Engineer: What surface does this binder cover on its target, an ABC transporter ATP-binding protein?

The target: MSMLLSMQNLSKAFGGLEVVRELSFDVPERTATALIGPNGAGKTTVFNLISGVYPVTSGSIRFRGSDIVNLPSRYRIKRGIARSFQNIRLIPRLSVIDNLLIGQHVTLTRPFDVMRPFRLVRDHEWICAAKAELSAFGLGQYADEPVGLLPYGIRKRVDLIRATLSSPSVLMLDEPAAGLNASETRELHSHLDILKDRGVTLLVIEHDMQFIRSVCEKIVVLNFGCKIAEGSFDQVRTDEQVREAYLGVEQAA

The starting binder, a 67-residue minibinder: ESPAEKEMSKLLDELEKYFDAKDYDKALKKASEAIKVYDNSDEANNEDAVYLLRNVYYYKLMIARAR

Backbone model:
Amino acid sequence: MSMLLSMQNLSKAFGGLEVVRELSFDVPERTATALIGPNGAGKTTVFNLISGVYPVTSGSIRFRGSDIVNLPSRYRIKRGIARSFQNIRLIPRLSVIDNLLIGQHVTLTRPFDVMRPFRLVRDHEWICAAKAELSAFGLGQYADEPVGLLPYGIRKRVDLIRATLSSPSVLMLDEPAAGLNASETRELHSHLDILKDRGVTLLVIEHDMQFIRSVCEKIVVLNFGCKIAEGSFDQVRTDEQVREAYLGVEQAA
Amino acid sequence: ESPAEKEMSKLLDELEKYFDAKDYDKALKKASEAIKVYDNSDEANNEDAVYLLRNVYYYKLMIARAR
């Protein structure tokens, strides 16, 4: 069984308020799993628990069979758990390639680069790797362009390359299609397909059902911190508890 | 704001002052201090702390190109 990531009776409370309640689900290797639910269902808290931003209250998180709940965030990243956030935090006045180089310095090299000047590293292995990735994703023409001048969809895909230059095992995506038009969403979908073909496992928070349907093989639905459904898009779409959860949130608002 | 974010922000402000004055040796010293604050904390998935760190590396890049 190749379950890359497994949440086992995962709970998180803030001051006695249980936000995630005995949550169990698995993320199969080399697939895309969506985590969905109404606002306030606990989705972002689950991402923060997996990434180590919050300590768990109880339960376990297993990565490749090893419990990681006591592993600091930086070592989860080193083990291959990467995260891309909804907000793009690239430096607008720098070129695409320079933003990627900075990302490599933040993520990959600090133990090895304490004694090396920035300039020497810039011209060798990392610039070559960054340019190769840009070309592989059809973005090579933007390498020397300031990021701030690029269309939003292109900037999102540059940020995605930044997050995956370390060749992660798992990429956690927080609303990656938010703010994209149909054409940009298709380009993002194609980008993610290339990552999956390389063996990257995806865990995605999303609200866009067309995107989820086209990208994700498995869906896990949360409501009030609990899993209420799990399965394929078609199974989840017709689930009565799922429909009631979205109607209930709508009516209560 | 975490204690690490607060200290890094202060160091980044000092770094910028030395950079604007073209005192690149002092600017690099402040950059190293900010990186150590980050490394000694568990802020790797704190989006705001990571953004501060990227700005520290931005100045390191600009200094390397000025020399």

Analyst: It covers nonpolar target residues, including I91, I102, V106 and F118, bordered by charged R89, D98 and R162. The binder's third helix lies across them, and the preceding loop reaches the target's S51 and S73. All structures, gains and losses here are computed, not measured.

Engineer: Taking the starting binder as the baseline, would I regret ordering D39->S, L61->Y and R65->Q?

Analyst: Probably; predicted binding gets much worse. The variant gives up R65's salt bridge to target D98 and enlarges L61, which rests against target D98 and F118. No reliable pose emerges, so its new contacts are unknown.

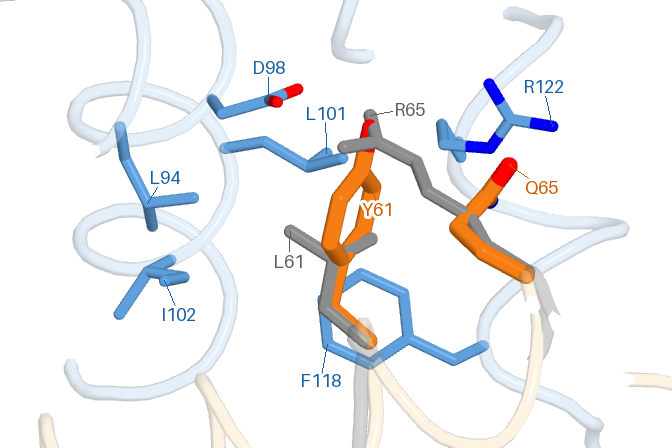
L61->Y and R65->Q overlaid on the baseline pose near target D98 and F118, with old side chains gray, new ones orange and target residues blue. The close-ups each come from a single predicted structure, whose polar contacts are dashed; the text goes by what most predictions agree on, which may be fewer bonds.

Engineer: How do D42->V, Y51->W and A64->F change binding?

Analyst: They erode predicted binding, leaving the pose uncertain. Binder D42 hydrogen-bonds to the backbone of target S73, which valine's side chain cannot do. The other swaps add bulk beside target R89 and F118.

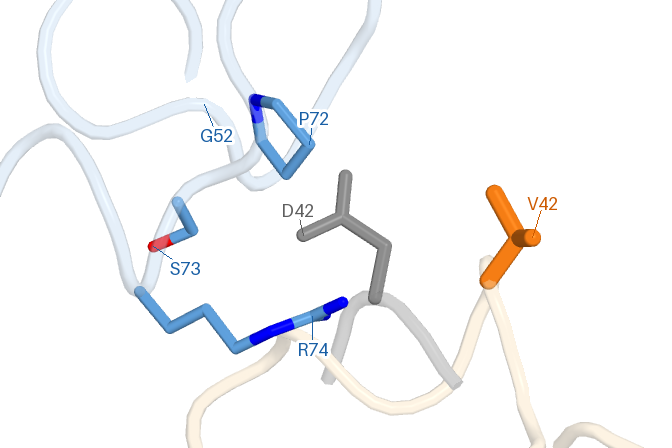
D42->V beside target P72, S73 and R74.

Engineer: Is the interaction likely to be reinforced by N45->Q, E47->Q and R65->Y?

Analyst: No, it is predicted to be badly undermined, with no dependable placement. Binder N45 hydrogen-bonds to target S51's backbone, and glutamine may be too long for that. Charges also disappear opposite target R89 and D98.

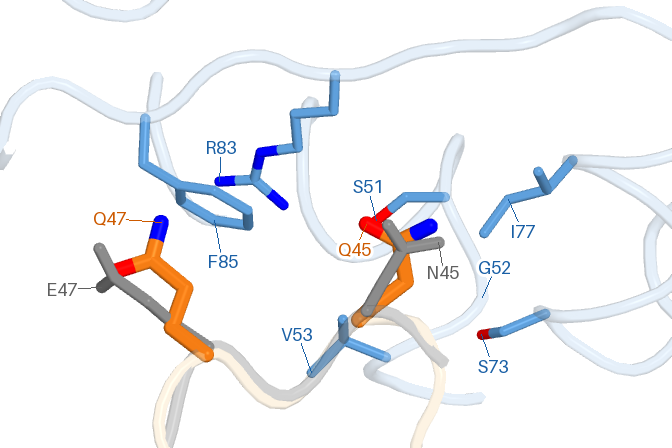
N45->Q and E47->Q overlaid on the baseline pose near target S51 and F85.

Engineer: Is the variant with D42->S, Y51->W and L53->M an improvement?

Analyst: No, a large predicted regression. Binder D42 changes again, and flexible methionine replaces the leucine against target V106. Without a trustworthy pose, I cannot apportion blame.

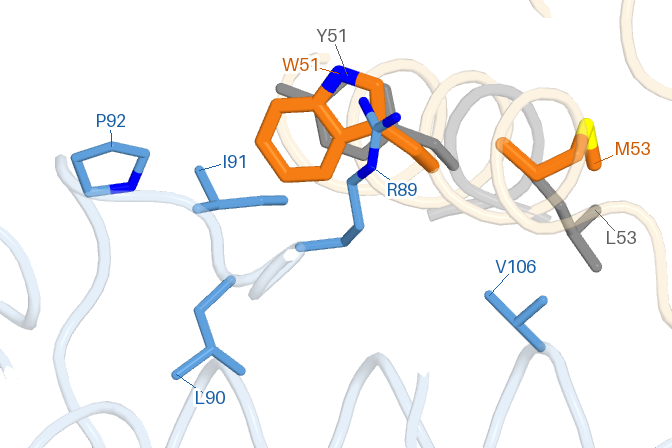
Y51->W and L53->M near target R89, I91 and V106.

Engineer: Would A44->T, K60->P and L61->I make binding worse or better?

Analyst: Worse, the prediction says, and the pose is unresolved. Binder A44 sits against target S73 and R74, while K60 and L61 touch target F118. Proline lacks a backbone NH and may disrupt the binder's third helix.

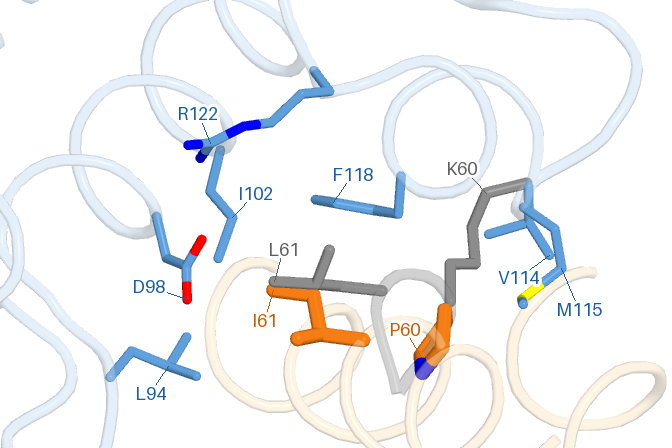
K60->P and L61->I near target D98 and F118.

Engineer: Could N45->Q, V50->I and K60->W boost binding?

Analyst: No, predicted binding falls, with no convincing pose. Binder V50 has no steady contact to lose, so I suspect lengthening N45 beside target S51, or crowding target F118 with tryptophan.

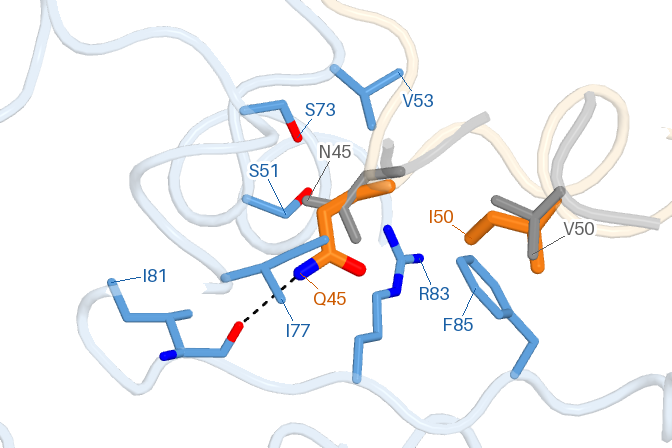
N45->Q and V50->I near target S51, S73 and F85.

Engineer: Would I regret I35->V, S41->T and R65->Q?

Analyst: Probably; predicted binding drops steeply. Binder I35 and S41 have little or no target contact and change conservatively. That points toward losing R65's bridge to target D98, though no firm pose confirms it.

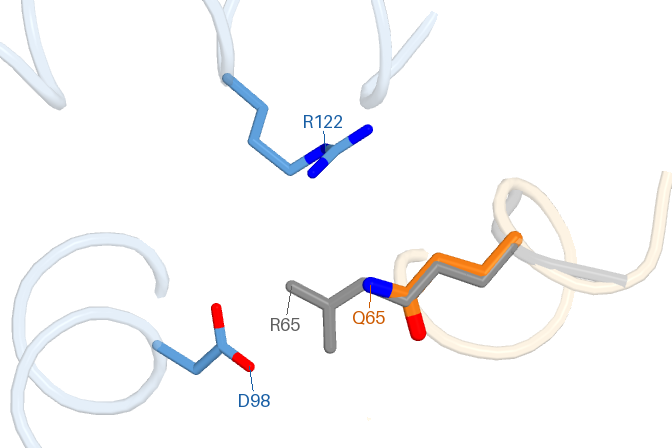
R65->Q overlaid on the baseline pose near target D98 and R122.

Engineer: What do L53->Y, M62->I and R67->L do?

Analyst: They severely erode predicted binding and leave the placement in doubt. Binder M62 and R67 only graze the target, whereas L53 rests on target V106, where tyrosine may fit poorly.

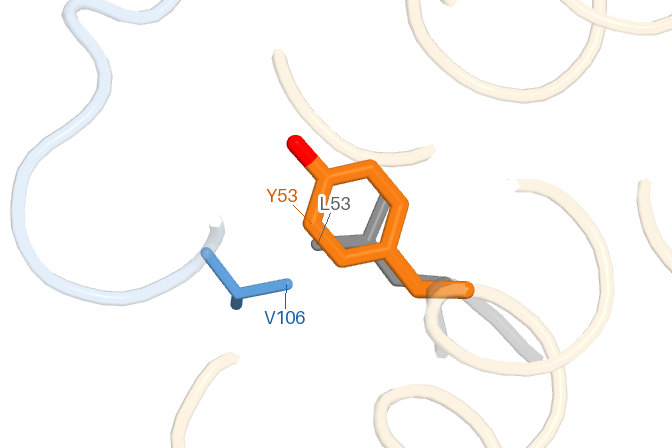
L53->Y beside target V106.

Engineer: Are Y38->E, S41->D and E47->M likely to reinforce the interaction?

Analyst: No, they are expected to undermine it greatly, and no pose is credible. Binder E47 lies against target F85 and R89; methionine keeps the length but loses the charge that complements arginine.

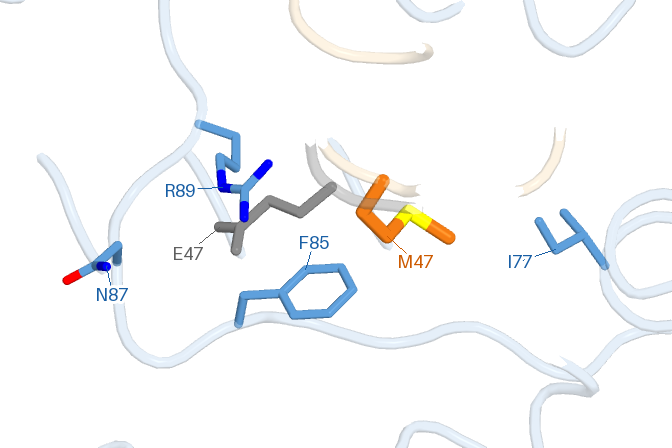
E47->M near target F85 and R89.

Engineer: Do D48->E, Y57->W and L61->V improve things?

Analyst: No, a predicted regression without a settled pose. Binder D48 bridges to target R89, and Y57 nestles among target I102, H105, V106 and F118. The swaps roughly preserve chemistry, so size and shape may matter.

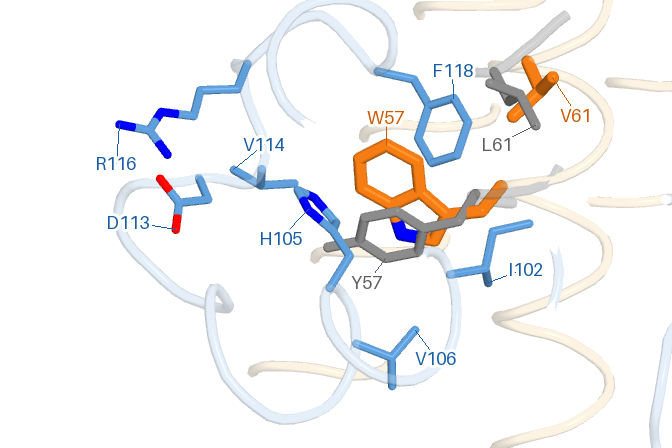
Y57->W and L61->V near target I102, H105 and F118.

Engineer: Worse or better with D39->A, E43->D and Y51->W?

Analyst: Better, as modelled, and this becomes the baseline. Binder Y51 touches target R89; tryptophan's broader ring also reaches L90 and I91. Binder D39 only brushes target R74, whereas alanine meets R110 and P111. D43 makes no steady contact. Elsewhere, binder Y38 and L53 gain target T109, and N45 gains I77.

Engineer: So is the tryptophan responsible?

Analyst: Plausibly, but it is never isolated. Both earlier variants containing it lose ground, and both replace binder D42, which may mask a benefit.

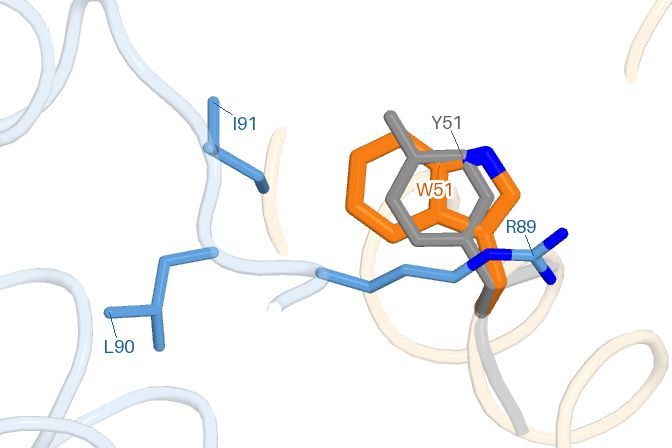
Y51->W against target R89, L90 and I91.

Engineer: Could N45->E, V50->T and R54->K boost binding from there?

Analyst: No, predicted binding falls sharply, with no reliable pose. Glutamate's side chain cannot donate binder N45's hydrogen bond to target S51. Lysine may miss binder R54's bond to target R89's backbone while keeping a positive charge near target R162.

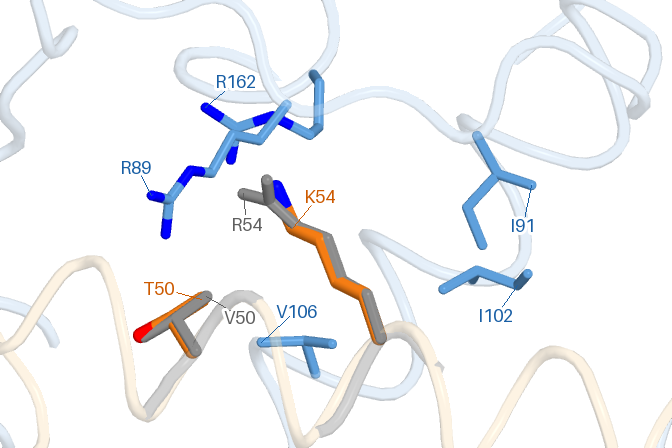
R54->K and V50->T overlaid on the baseline pose near target R89, V106 and R162.

Engineer: Would I regret ordering E47->A, Y57->L and R65->K?

Analyst: Probably; expected binding is far worse and the pose unclear. Alanine cannot match binder E47's reach across target F85 and R89. Leucine removes Y57's ring and its hydrogen bond to target T109. Lysine keeps R65's charge but perhaps not its geometry.

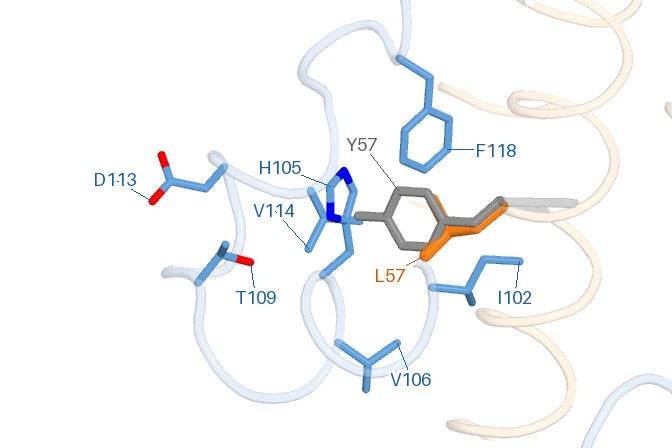
Y57->L among target I102, H105, T109 and F118.

Engineer: How do S9->K, A39->E and K60->L affect binding?

Analyst: They erode it heavily in the prediction. Binder position 9 stays off the interface. E39 only skims target R110, losing alanine's packing, and binder Y38, S41 and D42 lose contacts with target T109, R74 and P72. L60 adds target V114 and M115 to F118, so extra nonpolar contact does not guarantee a gain.

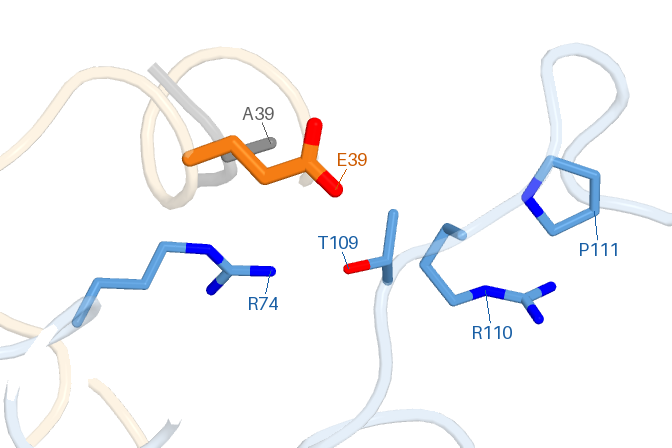
A39->E near target R110 and P111.

Engineer: Will A39->E, R54->E and K60->V reinforce the interaction?

Analyst: No, the model has them undermining it. Binder E54 turns repulsion from target R162 into a salt bridge but loses the hydrogen bond to R89's backbone. V60 gains target V114 and M115, while E39 keeps P111 and loses R110. Binder Y38 and L53 both lose target T109. These losses may outweigh the new bridge.

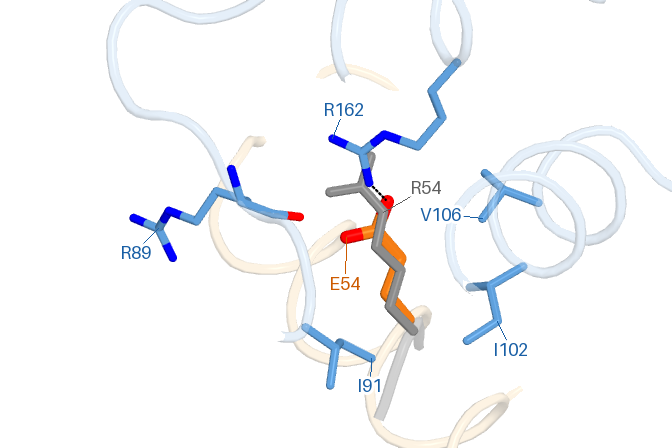
R54->E near target R89, I102 and R162.

Engineer: Is S32->V, Y38->F and R54->Y an improvement?

Analyst: Yes, a predicted improvement, and the new baseline. Binder Y54 gives up the bond to target R89 but keeps I102 and R162 and adds G103 and V106. A neutral ring plausibly suits this largely nonpolar patch and avoids repelling R162. Binder L61 also gains target I102. V32 only grazes target V114, and binder positions 38, 53 and 57 lose their T109 contacts. Tyrosine is the likeliest contributor, though it is not tested alone.

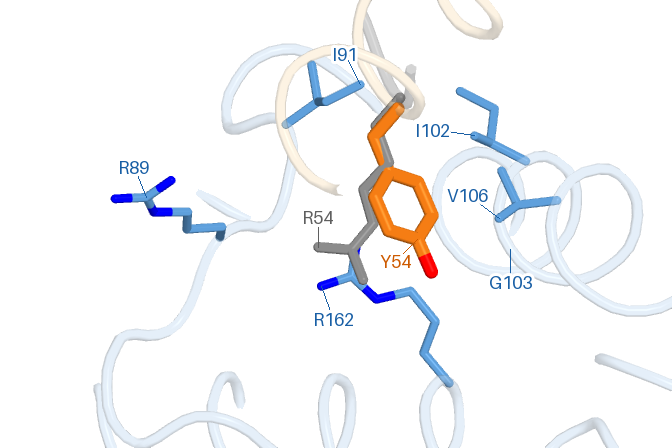
R54->Y against target I102, G103, V106 and R162.

Engineer: Would Y54->Q, M62->L and R65->L be worse or better?

Analyst: Much worse by prediction, with no dependable pose. The variant removes both the ring against target I102 and V106 and the bridge to target D98. Binder M62 has only a glancing contact with target L94.

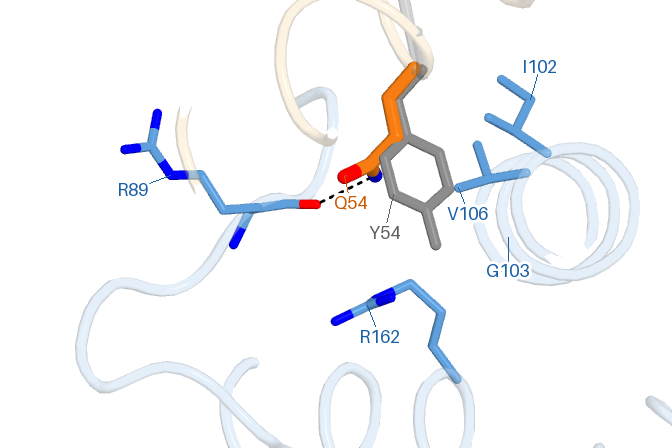
Y54->Q near target I102, V106 and R162.

Engineer: Which design comes out best overall?

Analyst: The one carrying S32->V, Y38->F, D39->A, E43->D, Y51->W and R54->Y. It is predicted to bind far better than the start, with a confidently modelled interface.

Its sequence: ESPAEKEMSKLLDELEKYFDAKDYDKALKKAVEAIKVFANSDDANNEDAVWLLYNVYYYKLMIARAR

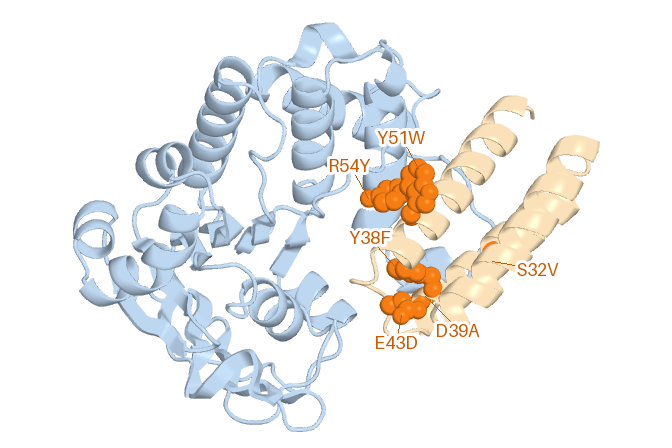
The final complex, with the target pale blue, the binder pale orange and side chains that differ from the start as orange spheres.

Engineer: What does this target want from a binder?

Analyst: The predictions favor aromatics along the binder's third helix: W51 over target R89, L90 and I91, Y54 and Y57 around target I102 and V106, and Y58 against target R93 and L94. Binder L53 and L61 add aliphatic packing beside them.

They also favor flanking charges: binder E47 and D48 facing target R89, and R65 facing target D98. In the binder's loop, the short polar D42 and N45 hydrogen-bond to the backbone of target S73 and S51.

They disfavor replacing binder R65 or E47, since every such variant is predicted to bind far worse. Variants with glutamate at 39, a longer side chain at 45, lysine, glutamate or glutamine at 54, or replacements for D42, K60 or L61 also lose ground. Because swaps always come in groups, each of these preferences remains an inference.